How does a small protein grip a surface that offers both exposed backbone and a shallow mixture of greasy and charged side chains? The backbone needs hydrogen-bond partners in the right register, while the side chains need neighbors that repay the cost of shedding water. That is the problem posed by this site on a peptidoglycan DD-metalloendopeptidase family protein from Phenylobacterium sp.

The target sequence: REHEGVDYVATAGQTVTAPISGYVSKIGYAYPDDQTLRFVEIDNPALHLTARVFYVDPGVAVGDAVAIGHPIGAAHSLQQRYRGITDHVHLEIAEAGQKVDAQRLILARNETVPVEAAGD

The starting design, a 68-residue minibinder: DEELFRQARREARKLQREARKRGIIMTVTIQQIGDLILIDALADGRLTLYIYRRVNGRLELIRVEPVQ

Predicted starting complex, target first:
């Protein structure tokens, strides 16, 4: 069973969040002939994971640290390139340089612990 | 496993409280992969990974590793 990546529906402008914790290692373009469709790459060398989140207008910069669930940008409309397609985000995750089934890692249970106000 | 997450939240809140005593706001995310609980702590632009395993129904910290 091969999943080269995971697509999930995202309305243009919808907040996109980090699928793994790590450091933003690259802001790039999904296609060489299209400067409007970009990706955010997050690298976690402690877990040997690299994620690329495609079709996102970045809200982070290379070098930024992110945790799972933190905003990294906003979904970009696919309609200019793919008229009529359902807008979505595309995610690829690699472990030790090899693409892995990103859905298994995304479906792993996770939660962010809220920061308590001072005086709690 | 709901019990493991409950224990992990207690550990995460301890980390946040210790950071707050030093004036540091720490963001913590808990993830379960198999029998391991991973706690990602983000503070001052640095990530630290705390890895726990389940031992007799309790979390045991087995490794603390800076994410570099």
């Amino acid at each position: 069973r091969e999943h080269e990546g995971v697509d999930y529906v995202a309305t243009a402008g919808q907040t996109v969040t980090a699928p793994i914790s790590g450091y933003v290692s690259k802001i790039g373009y999904a296609y060489p002939d299209d400067q409007t469709l970009r990706f955010v790459e997050i690298d976690n060398p402690a877990l040997h994971l690299t994620a690329r989140v495609f079709y996102v207008d970045p809200g982070v910069a290379v070098g930024d640290a992110v945790a799972i669930g933190h905003p990294i940008g906003a979904a970009h409309s696919l309609q200019q390139r793919y008229r009529g397609i359902t807008d979505h985000v595309h995610l690829e995750i690699a472990e030790a340089g090899q693409k892995v089934d990103a859905q298994r890692l995304i479906l792993a249970r996770n939660e962010t612990v809220p920061v308590e106000a001072a005086g709690d | 496993d709901e019990e493991l997450f409950r224990q992990a939240r207690r550990e995460a809140r301890k980390l946040q409280r210790e950071a707050r005593k030093r004036g540091i706001i720490m963001t913590v995310t808990i993830q379960q992969i198999g029998d391991l609980i991973l706690i990602d702590a983000l503070a001052d632009g640095r990530l630290t990974l705390y890895i726990y395993r389940r031992v007799n129904g309790r979390l045991e910290l087995i490794r603390v590793e800076p994410v570099q």

Every structure and binding effect here comes from computation rather than measurement. The binder's first strand pairs with the target's backbone from Arg109 to Val113, and its helix lies over the same stretch. The rest of its sheet covers a patch around target Ser21, Tyr23 and Leu47. Each variant is built on the incumbent, the best design so far, and compared with it. Replacements are always in the binder.

What does Glu65His do? The glutamate, on the binder's fourth strand, rests against target Ala46. The variant is predicted to bind more weakly. Histidine touches the same alanine, so the contacts leave the decline unexplained.

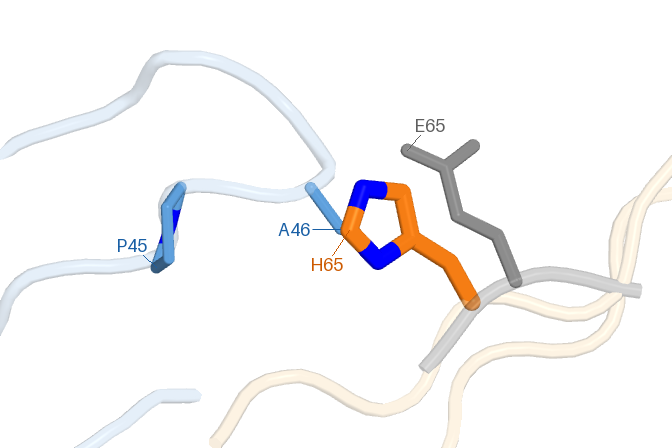
Glu65His beside target Pro45 and Ala46, with the old side chain gray, the new one orange and target residues blue. Each close-up shows one of several predicted models, with close polar atoms joined by dashes; the text goes by what most predictions agree on, which may be fewer bonds.

How does a binder loop respond to Gly45Pro? The glycine only grazes target Tyr23 and Ala65. Predicted affinity decreases, although the proline's backbone hydrogen-bonds to Tyr23 and binder Gln68 settles against that ring. Proline restricts the backbone far more than glycine, and the loop may pay for that in strain.

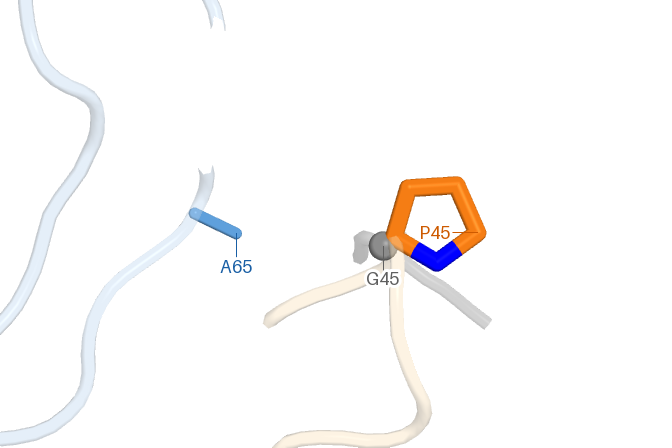
Gly45Pro near target Ala65.

What about Phe5Leu, in the helix? The phenylalanine lies against target Arg109 and Glu111. This replacement is predicted to be damaging. Leucine keeps no steady contact with the target, probably because it lacks the ring's reach and broad face.

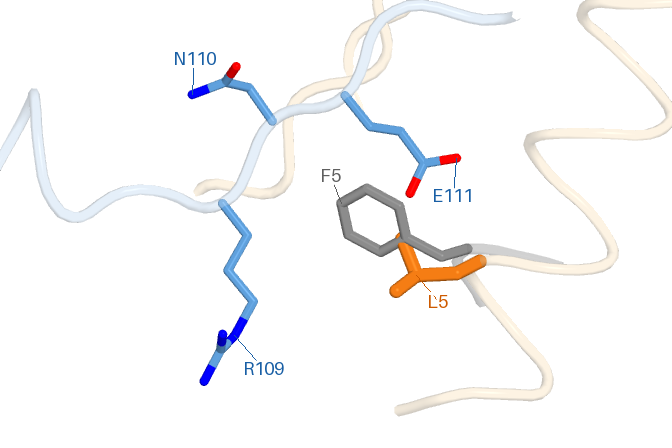
Phe5Leu with target Arg109, Asn110 and Glu111.

How do Ile30Lys, Asp40Ser and Pro66Met fare together? Ile30 pairs with the backbone of target Glu111 and packs against Val113, Asp40 touches and hydrogen-bonds to target Ser21, and Pro66 brushes target Ala46. The combination is predicted to bind more weakly. Lysine keeps its predecessor's contacts and adds a salt bridge to Glu111, but binder Arg9 stops packing there. Serine retains only the hydrogen bond, methionine finds no steady partner, and binder Leu42 leaves target Val66. Lost packing may outweigh the new charge pair, though no single replacement can be blamed.

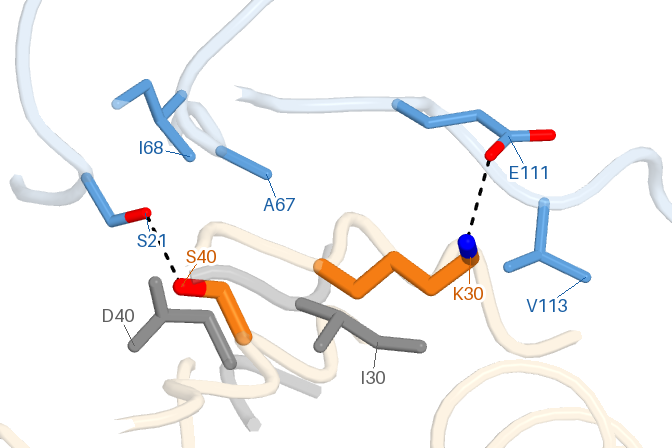
Ile30Lys and Asp40Ser with target Ser21, Ile68, Glu111 and Val113.

And Ile25Ala, Ile33Phe and Asp40His? The isoleucines lie just within reach of target Val115 and Ala108, respectively, while the aspartate engages Ser21. Predicted affinity increases, and this variant becomes the incumbent. Alanine remains peripheral, phenylalanine reaches target Leu105, and histidine keeps the Ser21 contacts while extending to target Ile68. Binder Gln68 also meets Tyr23. Covering more hydrophobic surface plausibly helps, but the credit belongs to the set.

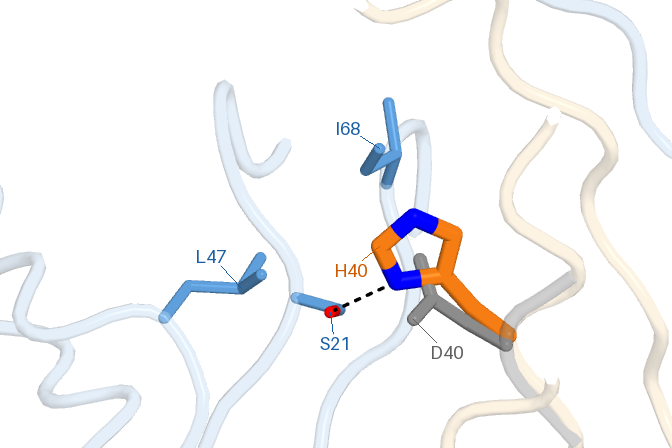
Asp40His among target Ser21, Leu47 and Ile68.

What happens with Arg9Tyr? This helix arginine forms a salt bridge with target Glu111 but sits near the like charge of Arg109. The replacement is predicted to be tolerated, with no clear gain, so the incumbent stays. Tyrosine packs on target Val113 and Pro114 instead, and binder Arg13 joins it at Val113. New packing and relief from repulsion may roughly offset the lost bridge.

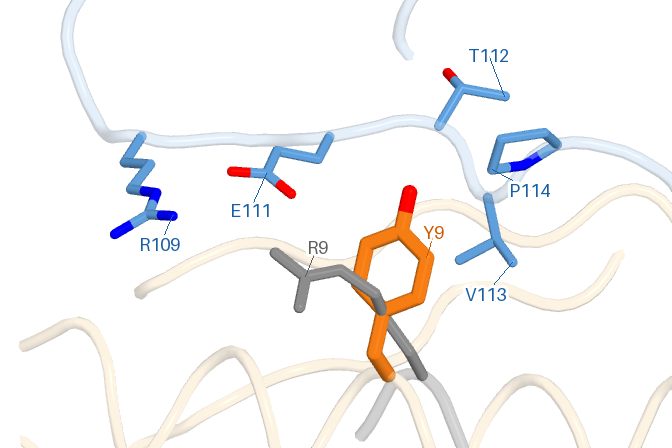
Arg9Tyr with target Arg109, Glu111, Val113 and Pro114.

What comes of Gln32Tyr, on the first strand? The glutamine makes a backbone hydrogen bond with target Arg109. Here the design is predicted to bind more weakly. Tyrosine keeps that bond and leans on the arginine, but binder Glu2 loses its salt bridge to it, Phe5 loses target Glu111, and Gln31 loses target Asn110. The bulky ring seems to unsettle its neighbors.

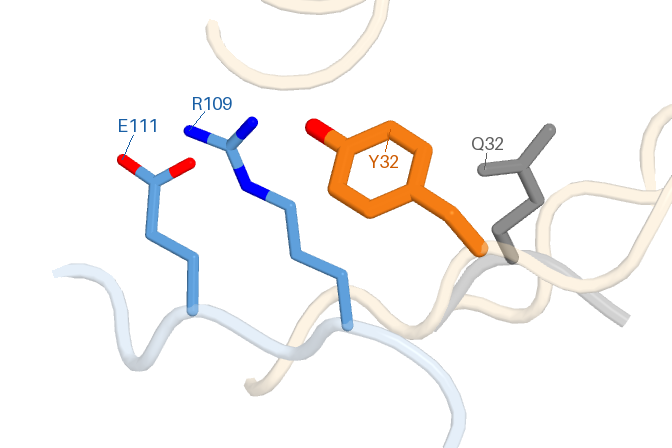
Gln32Tyr beside target Arg109 and Glu111.

How does the second strand take Leu42Tyr? The leucine nestles against target Ala65 and Val66. Predicted affinity decreases sharply. Tyrosine holds only Ala65, and binder Gln68 comes away from Tyr23, despite new contacts from binder Arg13 and Leu47. A long, flat ring probably fits this small hydrophobic patch less well than leucine does.

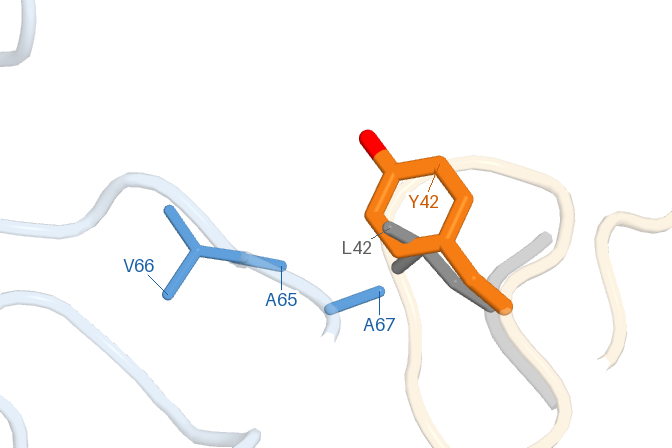
Leu42Tyr against target Ala65, Val66 and Ala67.

What if Phe5Met, Arg9Phe and Leu49Gly arrive at once? Phe5 and Arg9 face target Arg109 and Glu111, while Leu49, on the binder's third strand, touches target Leu47. The set is predicted to be severely damaging. The binder can no longer be placed on the target with confidence, so there are no new contacts to interpret. Glycine might weaken the sheet, but the helix changes could contribute too.

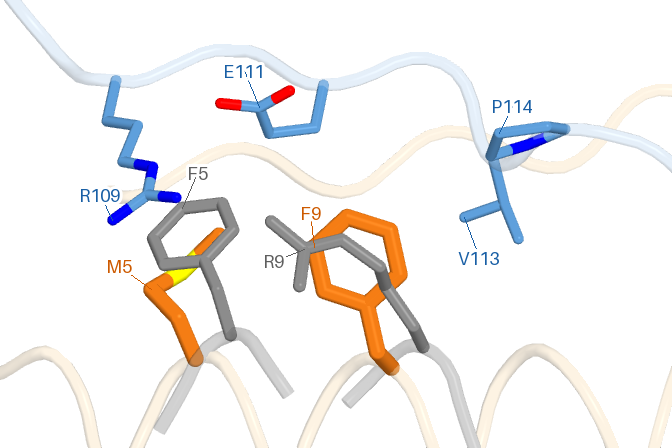
Arg9Phe and Phe5Met with target Arg109, Glu111, Val113 and Pro114.

Does Ile30Val make a difference? The isoleucine bonds to the backbone of target Glu111 and packs against Val113. Predicted affinity is essentially unchanged, and the incumbent stands. Valine gives up the Val113 contact but preserves the strand pairing, suggesting that the extra carbon contributes little.

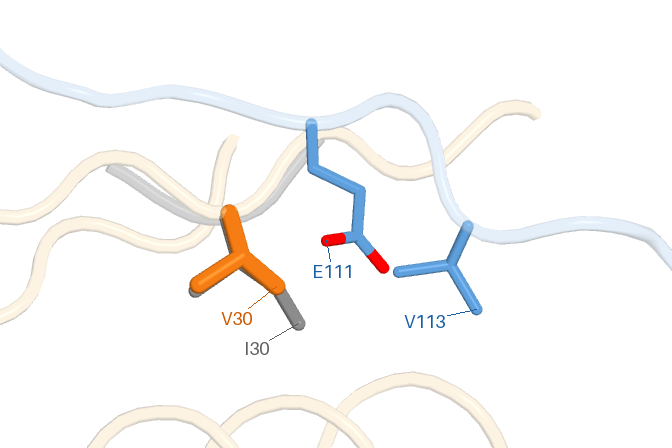
Ile30Val next to target Glu111 and Val113.

What is the effect of Leu49Pro? Here the binder leucine that touches target Leu47 is replaced alone. The variant is predicted to bind far more weakly, and no reliable bound arrangement emerges. Proline lacks the backbone NH used in sheet hydrogen bonding, so the harm may extend to the binder's fold. Like the earlier glycine, it is a poor strand former.

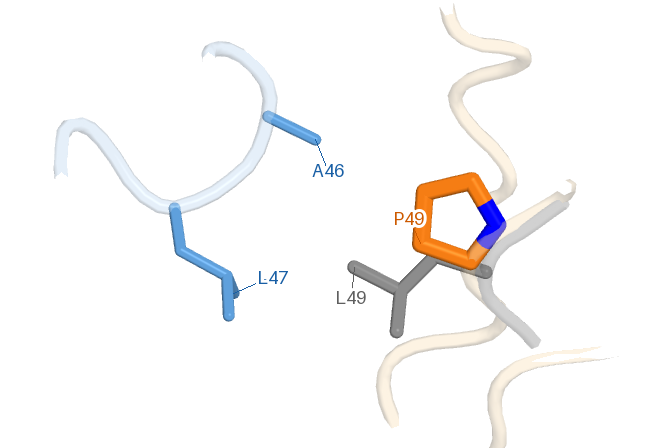
Leu49Pro near target Ala46 and Leu47.

Where does Thr29Val lead? In the incumbent, this first-strand threonine packs against target Ile68 and hydrogen-bonds to Thr112. The replacement is predicted to be advantageous and is carried forward. Valine packs on both residues, and binder Thr27 gains contact with target His70. Exchanging a hydroxyl for a methyl preserves the branched shape that suits a strand, and apparently serves this partly greasy spot better than the hydrogen bond does.

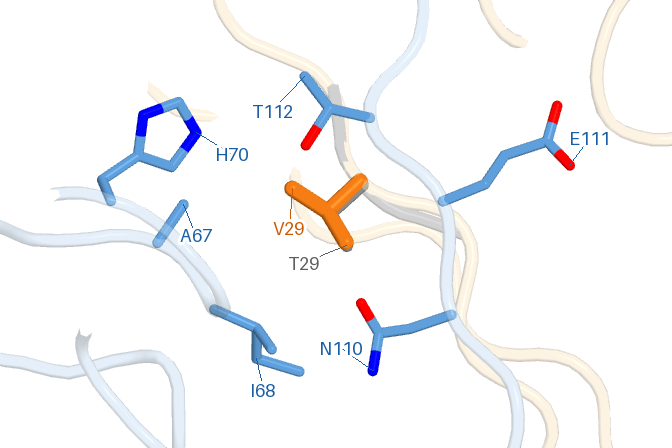
Thr29Val among target Ile68, His70 and Thr112.

And Glu65Gly? The binder's glutamate still rests on target Ala46. This variant is predicted to bind more tightly and takes over as incumbent. Glycine makes no steady target contact and binder Val67 loses its backbone hydrogen bond to Tyr23, but Phe33 now packs on target Leu47. Removing the side chain may let the sheet settle differently. That would fit the result with bulky histidine, although that variant had an earlier background.

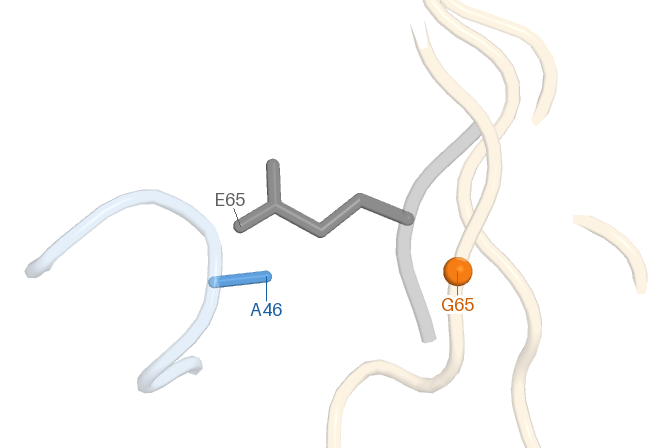
Glu65Gly beside target Ala46.

What do Asp1Ser, Gln32Glu and His40Gln add up to? Asp1 skims target Arg109, Gln32 pairs with its backbone, and His40 touches and hydrogen-bonds to Ser21. Together they are predicted to be tolerated, without displacing the incumbent. Serine stays marginal, glutamate keeps the pairing and packs on Arg109, and glutamine stays against Ser21 while hydrogen-bonding to target Asn44 instead. Binder Val29 loses Thr112 and Val67 loses Ala46, so gains and losses may cancel.

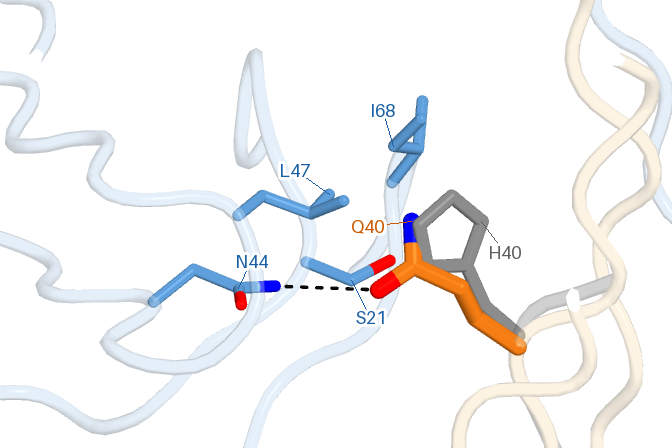
His40Gln with target Ser21, Asn44, Leu47 and Ile68.

How about Phe5His, His40Thr and Gln68Ser? Phe5 covers target Arg109 and Glu111, His40 engages Ser21, and the terminal Gln68 now only brushes Tyr23. Predicted affinity decreases. The new histidine keeps both partners and hydrogen-bonds to Glu111, and serine packs on Tyr23, but threonine touches Ser21 without a hydrogen bond. Binder Gln31, Phe33 and Leu47 lose contact with target Asn110, Leu47 and Ser21, respectively. This scattered loosening may explain the result, but cannot be traced to one replacement.

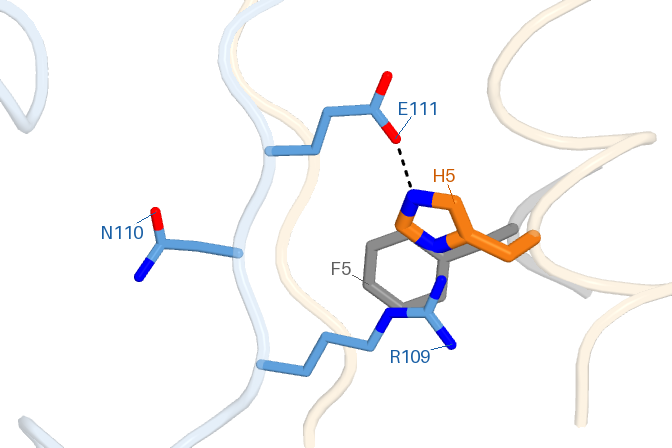
Phe5His with target Arg109, Asn110 and Glu111.

What does Val67Ile do near the binder's C terminus? The valine sits among target Tyr23, Asn44 and Ala46. The replacement is predicted to be highly damaging. Isoleucine keeps those partners and adds Gly22, so the contacts alone do not account for the drop. Crowding in a snug space is one possibility.

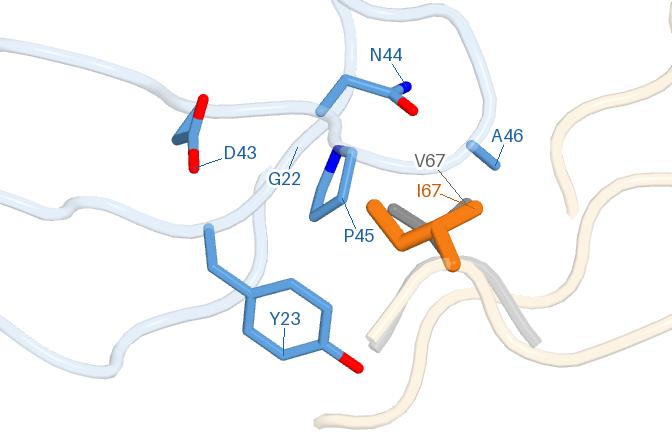
Val67Ile surrounded by target Gly22, Tyr23, Asn44 and Ala46.

The best design overall carries Ile25Ala, Thr29Val, Ile33Phe, Asp40His and Glu65Gly. Its interface is modelled with confidence, and it is predicted to bind far more tightly than the starting design.

Its sequence: DEELFRQARREARKLQREARKRGIAMTVVIQQFGDLILIHALADGRLTLYIYRRVNGRLELIRVGPVQ

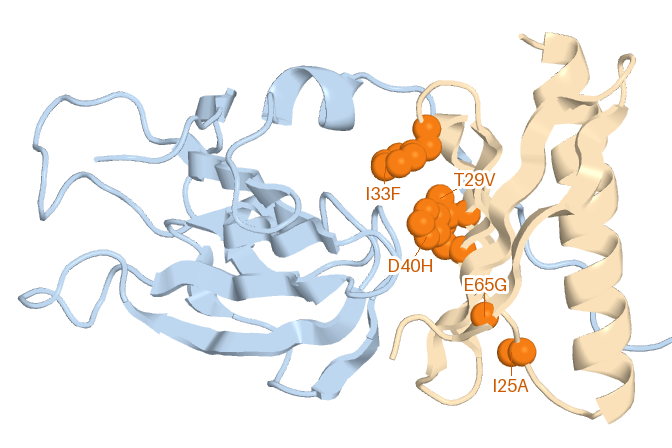
The final complex, with the target pale blue, the binder pale orange and side chains that differ from the start as orange spheres.

For this target, the predictions favor a strand whose positions 28, 30 and 32 pair with the backbone of target Val113, Glu111 and Arg109. Valine is preferred to threonine at 29, facing target Ile68 and Thr112, while either isoleucine or valine serves at 30. In the helix, they favor phenylalanine over leucine at 5 and accept arginine or tyrosine at 9. Binder Glu2, Arg9 and Arg20 supply modelled salt bridges to target Arg109, Glu111 and Glu116.

Across the sheet, the predictions favor fitted hydrophobic side chains: leucine at 42 against target Ala65 and Val66, leucine at 49 against target Leu47, and valine at 67 beside target Tyr23. Glycine is preferred at 45 and 65. Phenylalanine at 33 and histidine at 40, by target Leu47 and Ser21, belong to the best design, though neither is tested alone. The choices to avoid are proline at 45 or 49, histidine at 65, and the added bulk of tyrosine at 32 or 42 or isoleucine at 67.